The target was the OBG-type G domain of the GTPase Obg from Moorella thermoacetica: ADVGLIGLPNAGKSTLLARISAARPKIADYPFTTLTPNLGVVRLEDGDSFVVADIPGLIAGAHQGAGLGLKFLRHIERTRVLVHVLDTSQPGEDVLAGWRTVNDELAHYNPELARRPQVVAANKMDIPGGEEKVAFLRERLGDSYRIFPISAATGEGVQELLYHVSGLLA

The starting design was a 77-residue minibinder: GLPMEYDDLFMEFVDIVTEGDPRRKLERILRKLQRFYRKLRRRYRIVGGAERREVRMLMKDTKVLIDGSIHRLRKLQ

Here is the predicted structure of the unmutated complex.
């Protein structure tokens, strides 16, 4: 994949993947792995495209010794940009703790992947209180990471996120 | 069936894009996708109801991969 979606369960990764995919996302059945990423193809207005993977089992299974096949590993190694999806409906400290947990698990699993460019998608802005959470996150993370307030459910903010990601892939 | 054939083509497209050996493999997958799309068109003409709706969705999804393949090949020229 060109882009990997990371984040805790229920952050909205699959909803985002479904919204941004031009073709219906597909669960990948790579041989010799217990991890089954959900794959989507994003089409941009200029006709360019990129592949996105939601890899939910990567974080959940990293410390449990999940088996990985060669095609799956090659797919992960080709990921150039990470989009870290956060549930901003949670208390700000819990959102930040989740961000740290995901990055710690990613670094343990694959330090090279953990160093890839990362943007933050502050999801669930359709729920009241999200602006306060975005301000909180920008105060703690904004010097190092671009933060895009989005709603995967409504589509608000998603196009701005995609244009930024496509620029990082260029 | 047709959905399984699509899934195989989708995975082949993703693998080609991800692996970075694009021109020959992109040309091959484009021909496979175009052939599959014609197969879907023929099926669409003779089915109805829920099956027709599924074939229409497969046609839409396949067209995305065709367009993506063409665009990527054009960028390589």
């Amino acid at each position: 994949a060109d882009v990997g979606l990371i984040g805790l369960p229920n952050a909205g990764k699959s909803t985002l993947l479904a919204r941004i995919s031009a073709a219906r996302p597909k669960i990948a059945d790579y041989p010799f792995t217990t991890l089954t990423p959900n794959l989507g193809v994003v089409r941009l207005e200029d006709g360019d495209s990129f592949v996105v993977a939601d890899i939910p089992g990567l974080i959940a299974g990293a410390h449990q010794g999940a088996g990985l096949g060669l095609k799956f590993l090659r797919h992960i190694e080709r990921t150039r940009v990470l989009v870290h999806v956060l549930d901003t409906s949670q208390p700000g400290e819990d959102v930040l703790a989740g961000w740290r947990t995901v990055n710690d698990e990613l670094a343990h699993y694959n330090p090279e992947l953990a160093r890839r460019p990362q943007v933050v998608a502050a999801n669930k802005m359709d729920i009241p209180g999200g602006e306060e959470k975005v301000a909180f996150l920008r105060e703690r993370l904004g010097d190092s990471y671009r933060i895009f307030p989005i709603s995967a459910a409504t589509g608000e903010g998603v196009q701005e996120l995609l244009y930024h990601v496509s620029g990082l892939l260029a | 069936g047709l959905p399984m054939e699509y899934d195989d083509l989708f995975m082949e497209f993703v693998d080609i894009v991800t692996e970075g050996d694009p021109r020959r493999k992109l040309e091959r997958i484009l021909r496979k996708l175009q052939r599959f799309y014609r197969k879907l068109r023929r099926r669409y003409r003779i089915v109805g109801g829920a099956e027709r709706r599924e074939v229409r969705m497969l046609m839409k999804d396949t067209k995305v991969l065709i367009d993506g393949s063409i665009h990527r090949l054009r960028k390589l020229q």

All structures and binding effects described here were predicted by computation, and none was measured.

The site comprised a target loop running from A22 to Y30, a strand surface bearing L39, V41, R43, S49 and V51, and a helical edge with K71, H75 and R78. From helix 1 of the binder, F10, M11, F13, V14 and V17 lay over the nonpolar strand residues, while T18 and E19 reached the helical edge. Helix 3 ran from target R24 past A22 and A23 to R43 and D48. Each variant was built from the best design so far, and all mutated positions refer to the binder.

## Variant 1: position 57

Changing M to E at position 57 gave a predicted loss of affinity. The methionine, on helix 3, had rested against target R24, whereas glutamate hardly reached it. The salt bridge from binder E54 to R24 also disappeared, as did the contact of binder Y6 with target K26. A complementary charge apparently could not replace the methionine's packing.

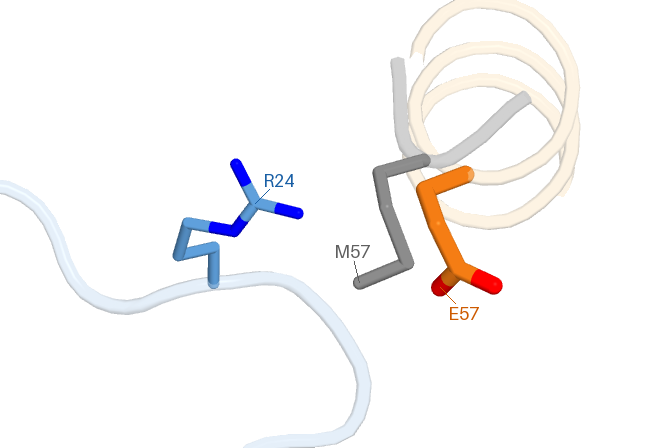
M to E at position 57 beside target R24, with the old side chain in gray, the new one in orange and the target in blue. These views use one predicted model apiece and draw its polar contacts as dashes; the text follows the consensus of the predictions, so the two can differ.

## Variant 2: positions 19 and 72

Introducing E to Y at position 19 and R to H at position 72 was predicted to lower binding. Tyrosine lay against target R74 and R78 but lacked the earlier backbone hydrogen bond to R78. Histidine kept the bond to the backbone of target S49 and added one to its side chain. These mixed changes did not clearly explain the loss or assign it to either mutation.

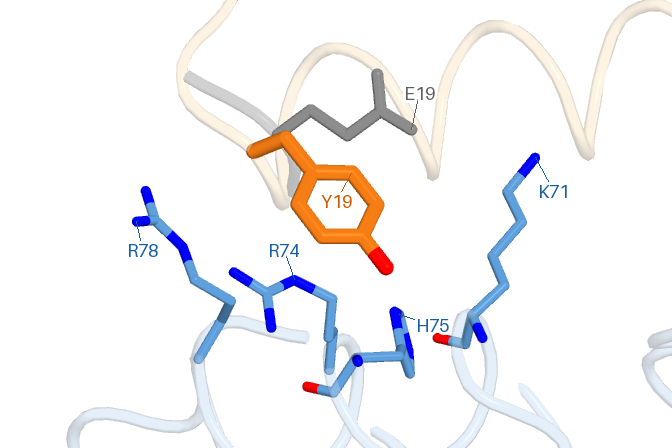
E to Y at position 19, with target K71, R74, H75 and R78.

## Variant 3: position 10

The effect of F to A at position 10 was a large fall in predicted affinity. Phenylalanine had spanned target K26, L39 and V41, linking the loop to the strand surface. With alanine, the binder could not be placed reliably, suggesting that the interface depended on the ring's nonpolar bulk.

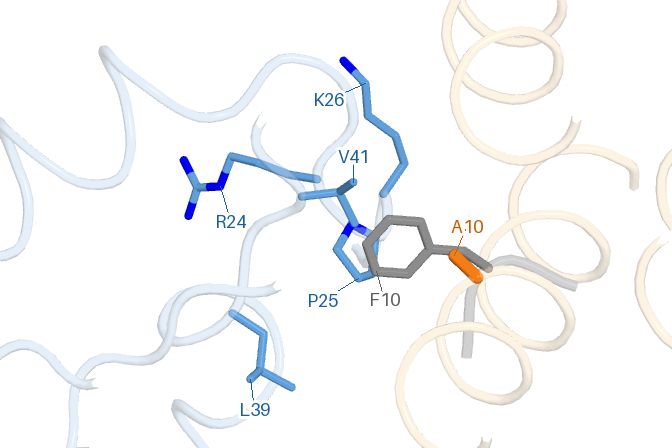
F to A at position 10, with target R24, P25, K26, L39 and V41.

## Variant 4: positions 13 and 14

Compared with the best design so far, F to L at position 13 with V to H at position 14 was predicted to bind far more weakly. The original residues had covered target V41 and V51, respectively, and the variant yielded no trustworthy binding arrangement. Either a smaller side chain or a polar ring facing these valines could have been responsible.

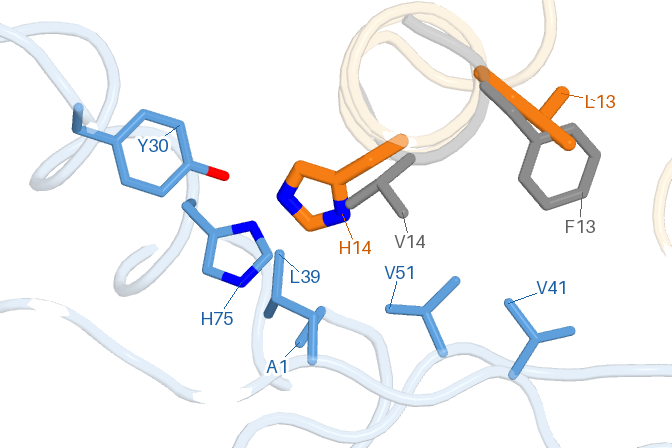
F to L at position 13 and V to H at position 14, superimposed on the earlier design's pose, with target residues including V41 and V51.

## Variant 5: positions 18 and 68

Against the target, the variant with T to E at position 18 and G to V at position 68 was predicted to perform far better, and both mutations were carried forward. Glutamate preserved threonine's backbone-mediated hydrogen bonds with target A1 and R78 and added a bond to H75. Where glycine had only grazed target S49, valine packed against both S49 and R43, probably filling a gap. Either mutation, or both, could have produced the gain.

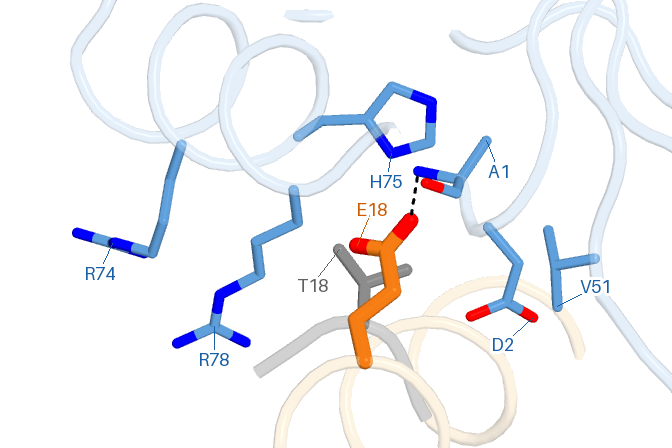
T to E at position 18, with target residues including A1, H75 and R78.

## Variant 6: position 65

The mutation L to Y at position 65 led to a loss in computed affinity. Leucine had made marginal contact with target V41, and tyrosine engaged both V41 and A23. However, binder F10 lost its contact with V41, and binder D15 its salt bridge to target K71. The larger ring may have competed with F10 for space.

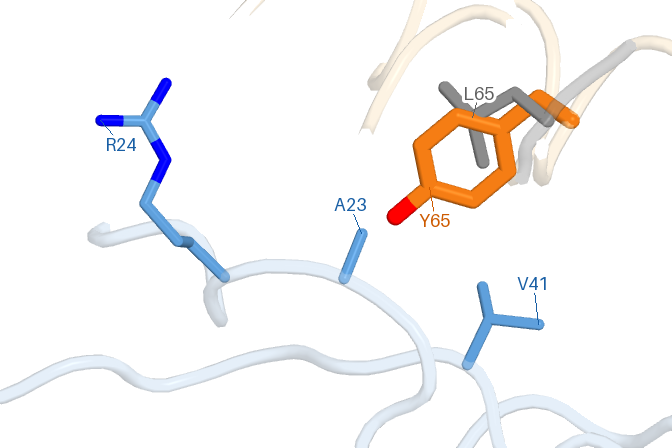
L to Y at position 65, with target A23, R24 and V41.

## Variant 7: position 18

Introducing E to N at position 18 left predicted binding about the same, and glutamate was retained. Asparagine reproduced the hydrogen bonds with target A1, H75 and R78. In this design, hydrogen bonding therefore seemed to matter more than a negative charge.

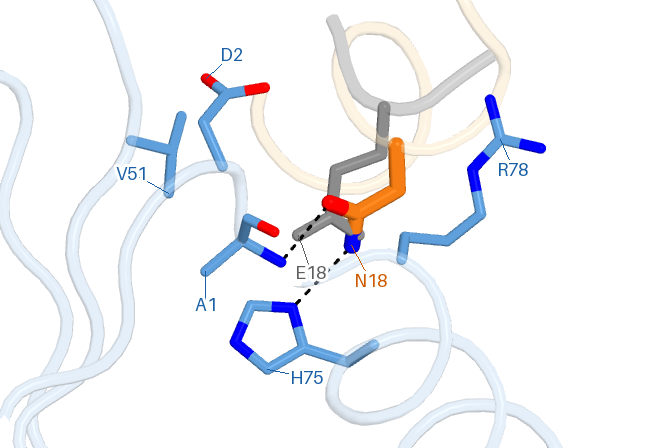
E to N at position 18, with target residues including A1, H75 and R78.

## Variant 8: position 7

In this binder, D to N at position 7 raised predicted affinity, and the mutation joined the best design so far. Aspartate had formed a salt bridge with target K26. Asparagine instead hydrogen-bonded to the K26 backbone and packed against P25, K26 and F32. Its neutral amide, able to donate hydrogen bonds, may have suited a closer fit to the loop.

Neighbouring contacts shifted as well. Binder M4 reached target A28, binder Y6 bonded to the backbone of target R24, and binder F10 exchanged target K26 for A23.

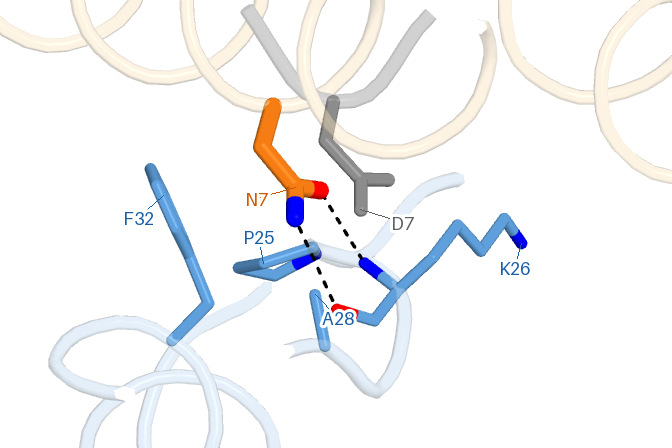
D to N at position 7, with target P25, K26, A28 and F32.

## Variant 9: position 6

Set against the best design so far, Y to F at position 6 was roughly equivalent in predicted binding and was not adopted. Phenylalanine gave up the hydrogen bond to the backbone of target R24 but still lay against K26, which binder P3 now also touched. The tyrosine hydroxyl appeared dispensable.

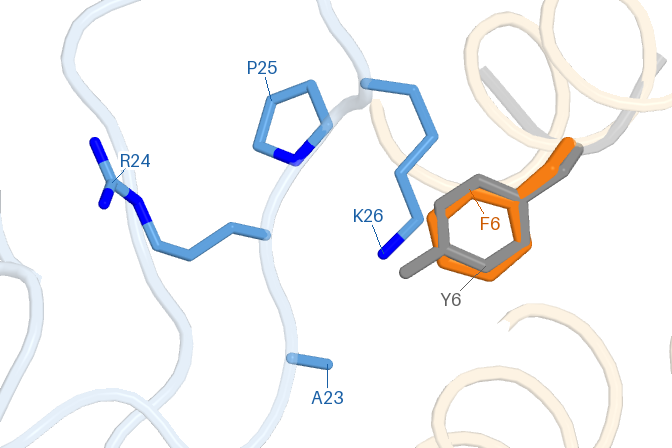
Y to F at position 6, with target A23, R24, P25 and K26.

## Variant 10: position 6

The variant with Y to K at position 6 performed worse in the predictions than the best design so far. Lysine kept the bond to the backbone of target R24 but lost the packing on K26, and binder M4, L58 and D61 each lost a loop contact. Together with the phenylalanine result, this suggested that the ring was the useful feature, although repulsion from the basic loop may also have contributed.

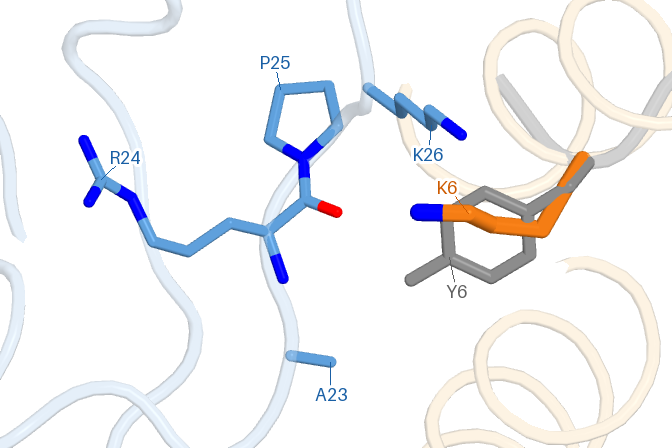
Y to K at position 6, with target A23, R24, P25 and K26.

## Variant 11: positions 10 and 71

Combining F to W at position 10 with H to Y at position 71 produced a large predicted loss of affinity. Tryptophan retained the contacts with target A23, R24, P25, G40 and V41, adding L39 and a bond to the A23 backbone. Tyrosine touched target G47 and D48 but lacked histidine's hydrogen bond to D48, and binder D61 lost its bond to the backbone of target R24. Crowding by tryptophan and the missing bonds were both plausible causes, which this pair could not separate.

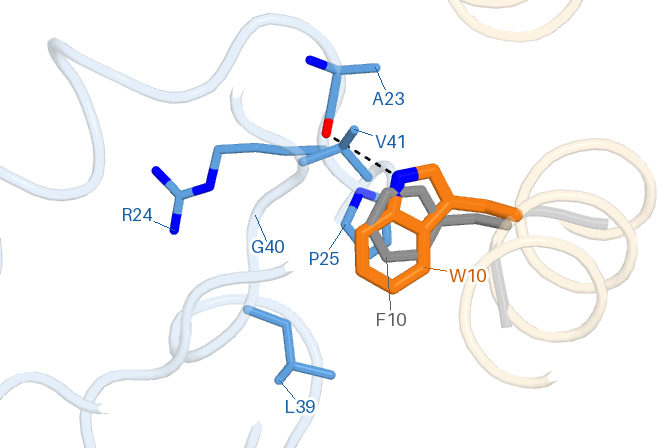
F to W at position 10, with target A23 to P25 and L39 to V41.

## Variant 12: position 68

Introducing V to D at position 68 was predicted to weaken binding. Aspartate still touched target R43 and replaced packing on S49 with a hydrogen bond. It formed no salt bridge with R43, however, and the existing one from binder D67 was lost. A small nonpolar group seemed to fit here better than a second acid.

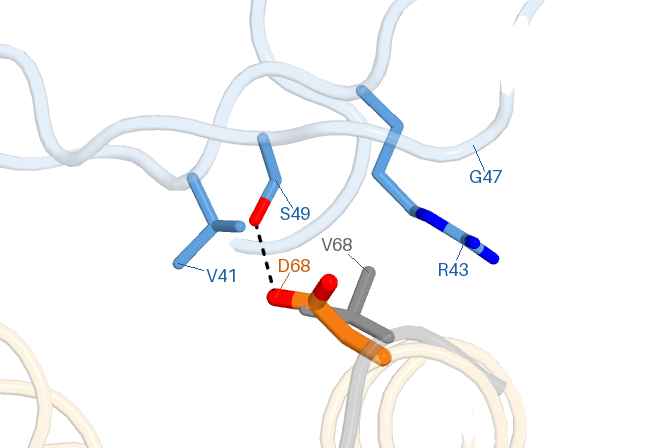
V to D at position 68, with target V41, R43, G47 and S49.

## Variant 13: position 18

The consequence of E to K at position 18 was lower modelled affinity. In the best design so far, glutamate hydrogen-bonded to target H75 and the A1 backbone and formed a salt bridge with R78. Lysine merely lay against H75 and R78. Since neutral asparagine had been tolerated earlier, the likely costs were the missing hydrogen bonds and a positive charge beside arginine.

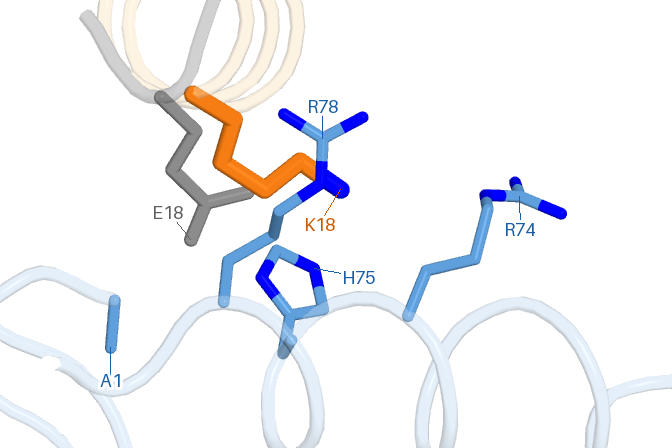
E to K at position 18, with target A1, R74, H75 and R78.

## Variant 14: positions 10 and 64

Relative to the best design so far, F to Q at position 10 with V to R at position 64 was far weaker in predicted binding. Glutamine replaced all of the ring's packing with a hydrogen bond to the backbone of target L39. Valine had contacted target A22, A23 and R43, whereas arginine reached S21 and A22, and the whole binder shifted. Lost nonpolar packing at either position could have contributed.

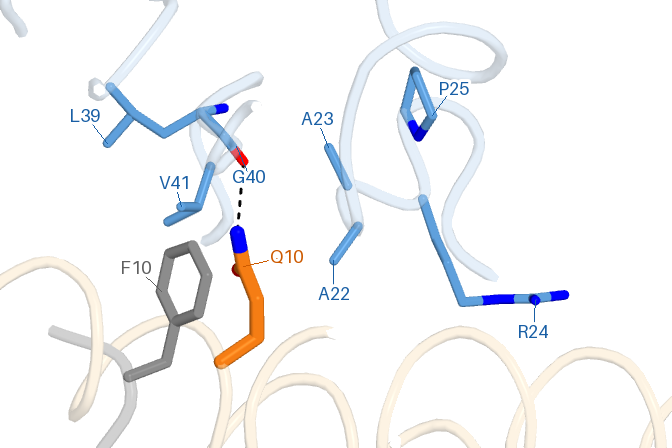
F to Q at position 10, with target A22 to P25 and L39 to V41.

## Variant 15: position 58

Against the target, the variant with L to V at position 58 was predicted to perform on par with the best design so far, which kept leucine. The shorter valine almost lost leucine's contact with target K26, implying that this contact contributed little.

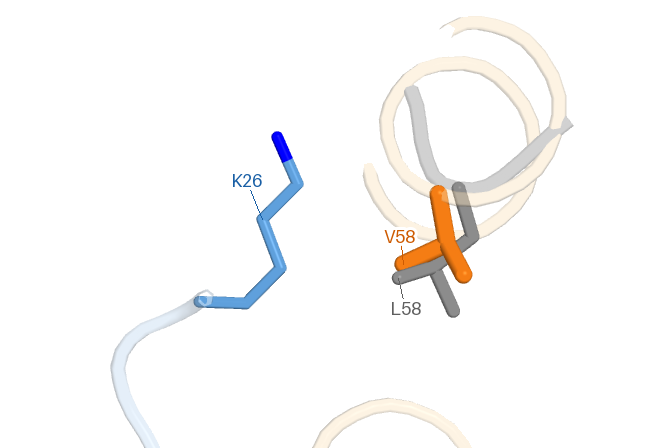
L to V at position 58, with target K26.

## Variant 16: position 67

Changing D to E at position 67 gave about equal predicted affinity, and aspartate stayed. Both acids formed a salt bridge with target R43, whose flexible side chain presumably accommodated the difference in length.

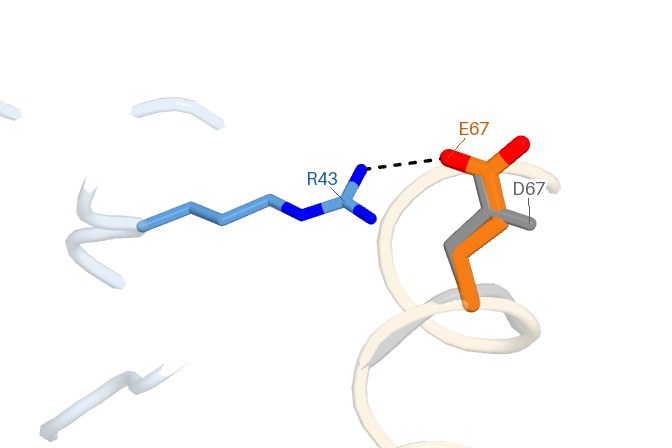
D to E at position 67, with target R43.

## Variant 17: positions 10 and 64

Introducing F to L at position 10 and V to K at position 64 was predicted to lower binding sharply. Leucine held the target loop at A23 to P25 but no longer reached G40 and V41. Lysine kept only target A22 of valine's partners. The result was consistent with a need to span loop and strand at position 10, although the share due to lysine remained unknown.

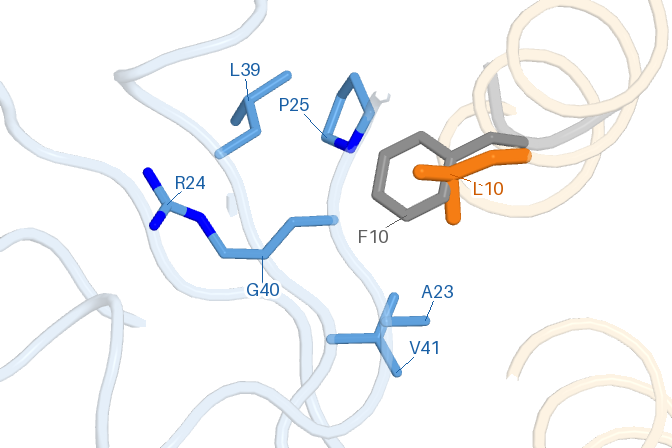
F to L at position 10, with target A23 to P25 and L39 to V41.

## Variant 18: position 61

In this binder, D to I at position 61 reduced computed affinity. Isoleucine preserved the packing on target A23 and K26 but could form neither aspartate's hydrogen bond to the R24 backbone nor its salt bridge with K26. Those polar interactions probably accounted for the preference.

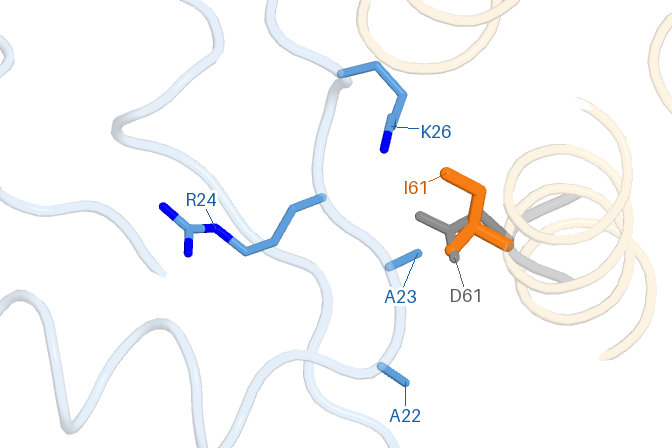
D to I at position 61, with target A22, A23, R24 and K26.

## The final design and the target's preferences

The best design overall carried D to N at position 7, T to E at position 18 and G to V at position 68. It was predicted to bind far better than the starting design, with a confidently modelled interface.

Its sequence was: GLPMEYNDLFMEFVDIVEEGDPRRKLERILRKLQRFYRKLRRRYRIVGGAERREVRMLMKDTKVLIDVSIHRLRKLQ

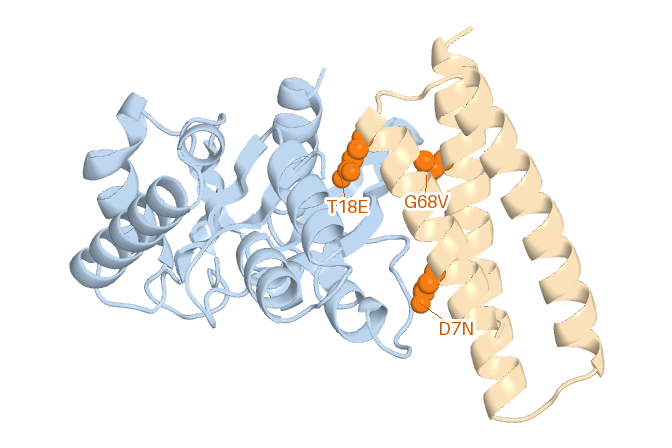
The final complex, with the target in pale blue, the binder in pale orange and the side chains that differ from the start as orange spheres.

The predictions favored a nonpolar core centred on binder F10, bridging the target loop at A23 to P25 and the strand at G40 and V41. Every variant that replaced it fared far worse, although only alanine was tested alone. Binder F13, V14 and V64 extended this core, but were altered only in pairs of mutations, so their individual importance remained uncertain. Valine was preferred to aspartate at position 68, and leucine to the bulkier tyrosine at position 65.

Around the core, the predictions favored an aromatic ring at position 6, asparagine at position 7 and aspartate at position 61, all engaging the target loop around K26. Position 18 was best served by a hydrogen-bond partner for target A1 and H75, either glutamate or asparagine. Either acid suited position 67 opposite target R43, and position 58 tolerated a shorter side chain. The changes to avoid, by these predictions, were removing the ring at position 10, placing lysine at positions 6 or 18 beside basic target residues, trading packing for an acid at positions 57 or 68, and giving up the polar contacts at position 61.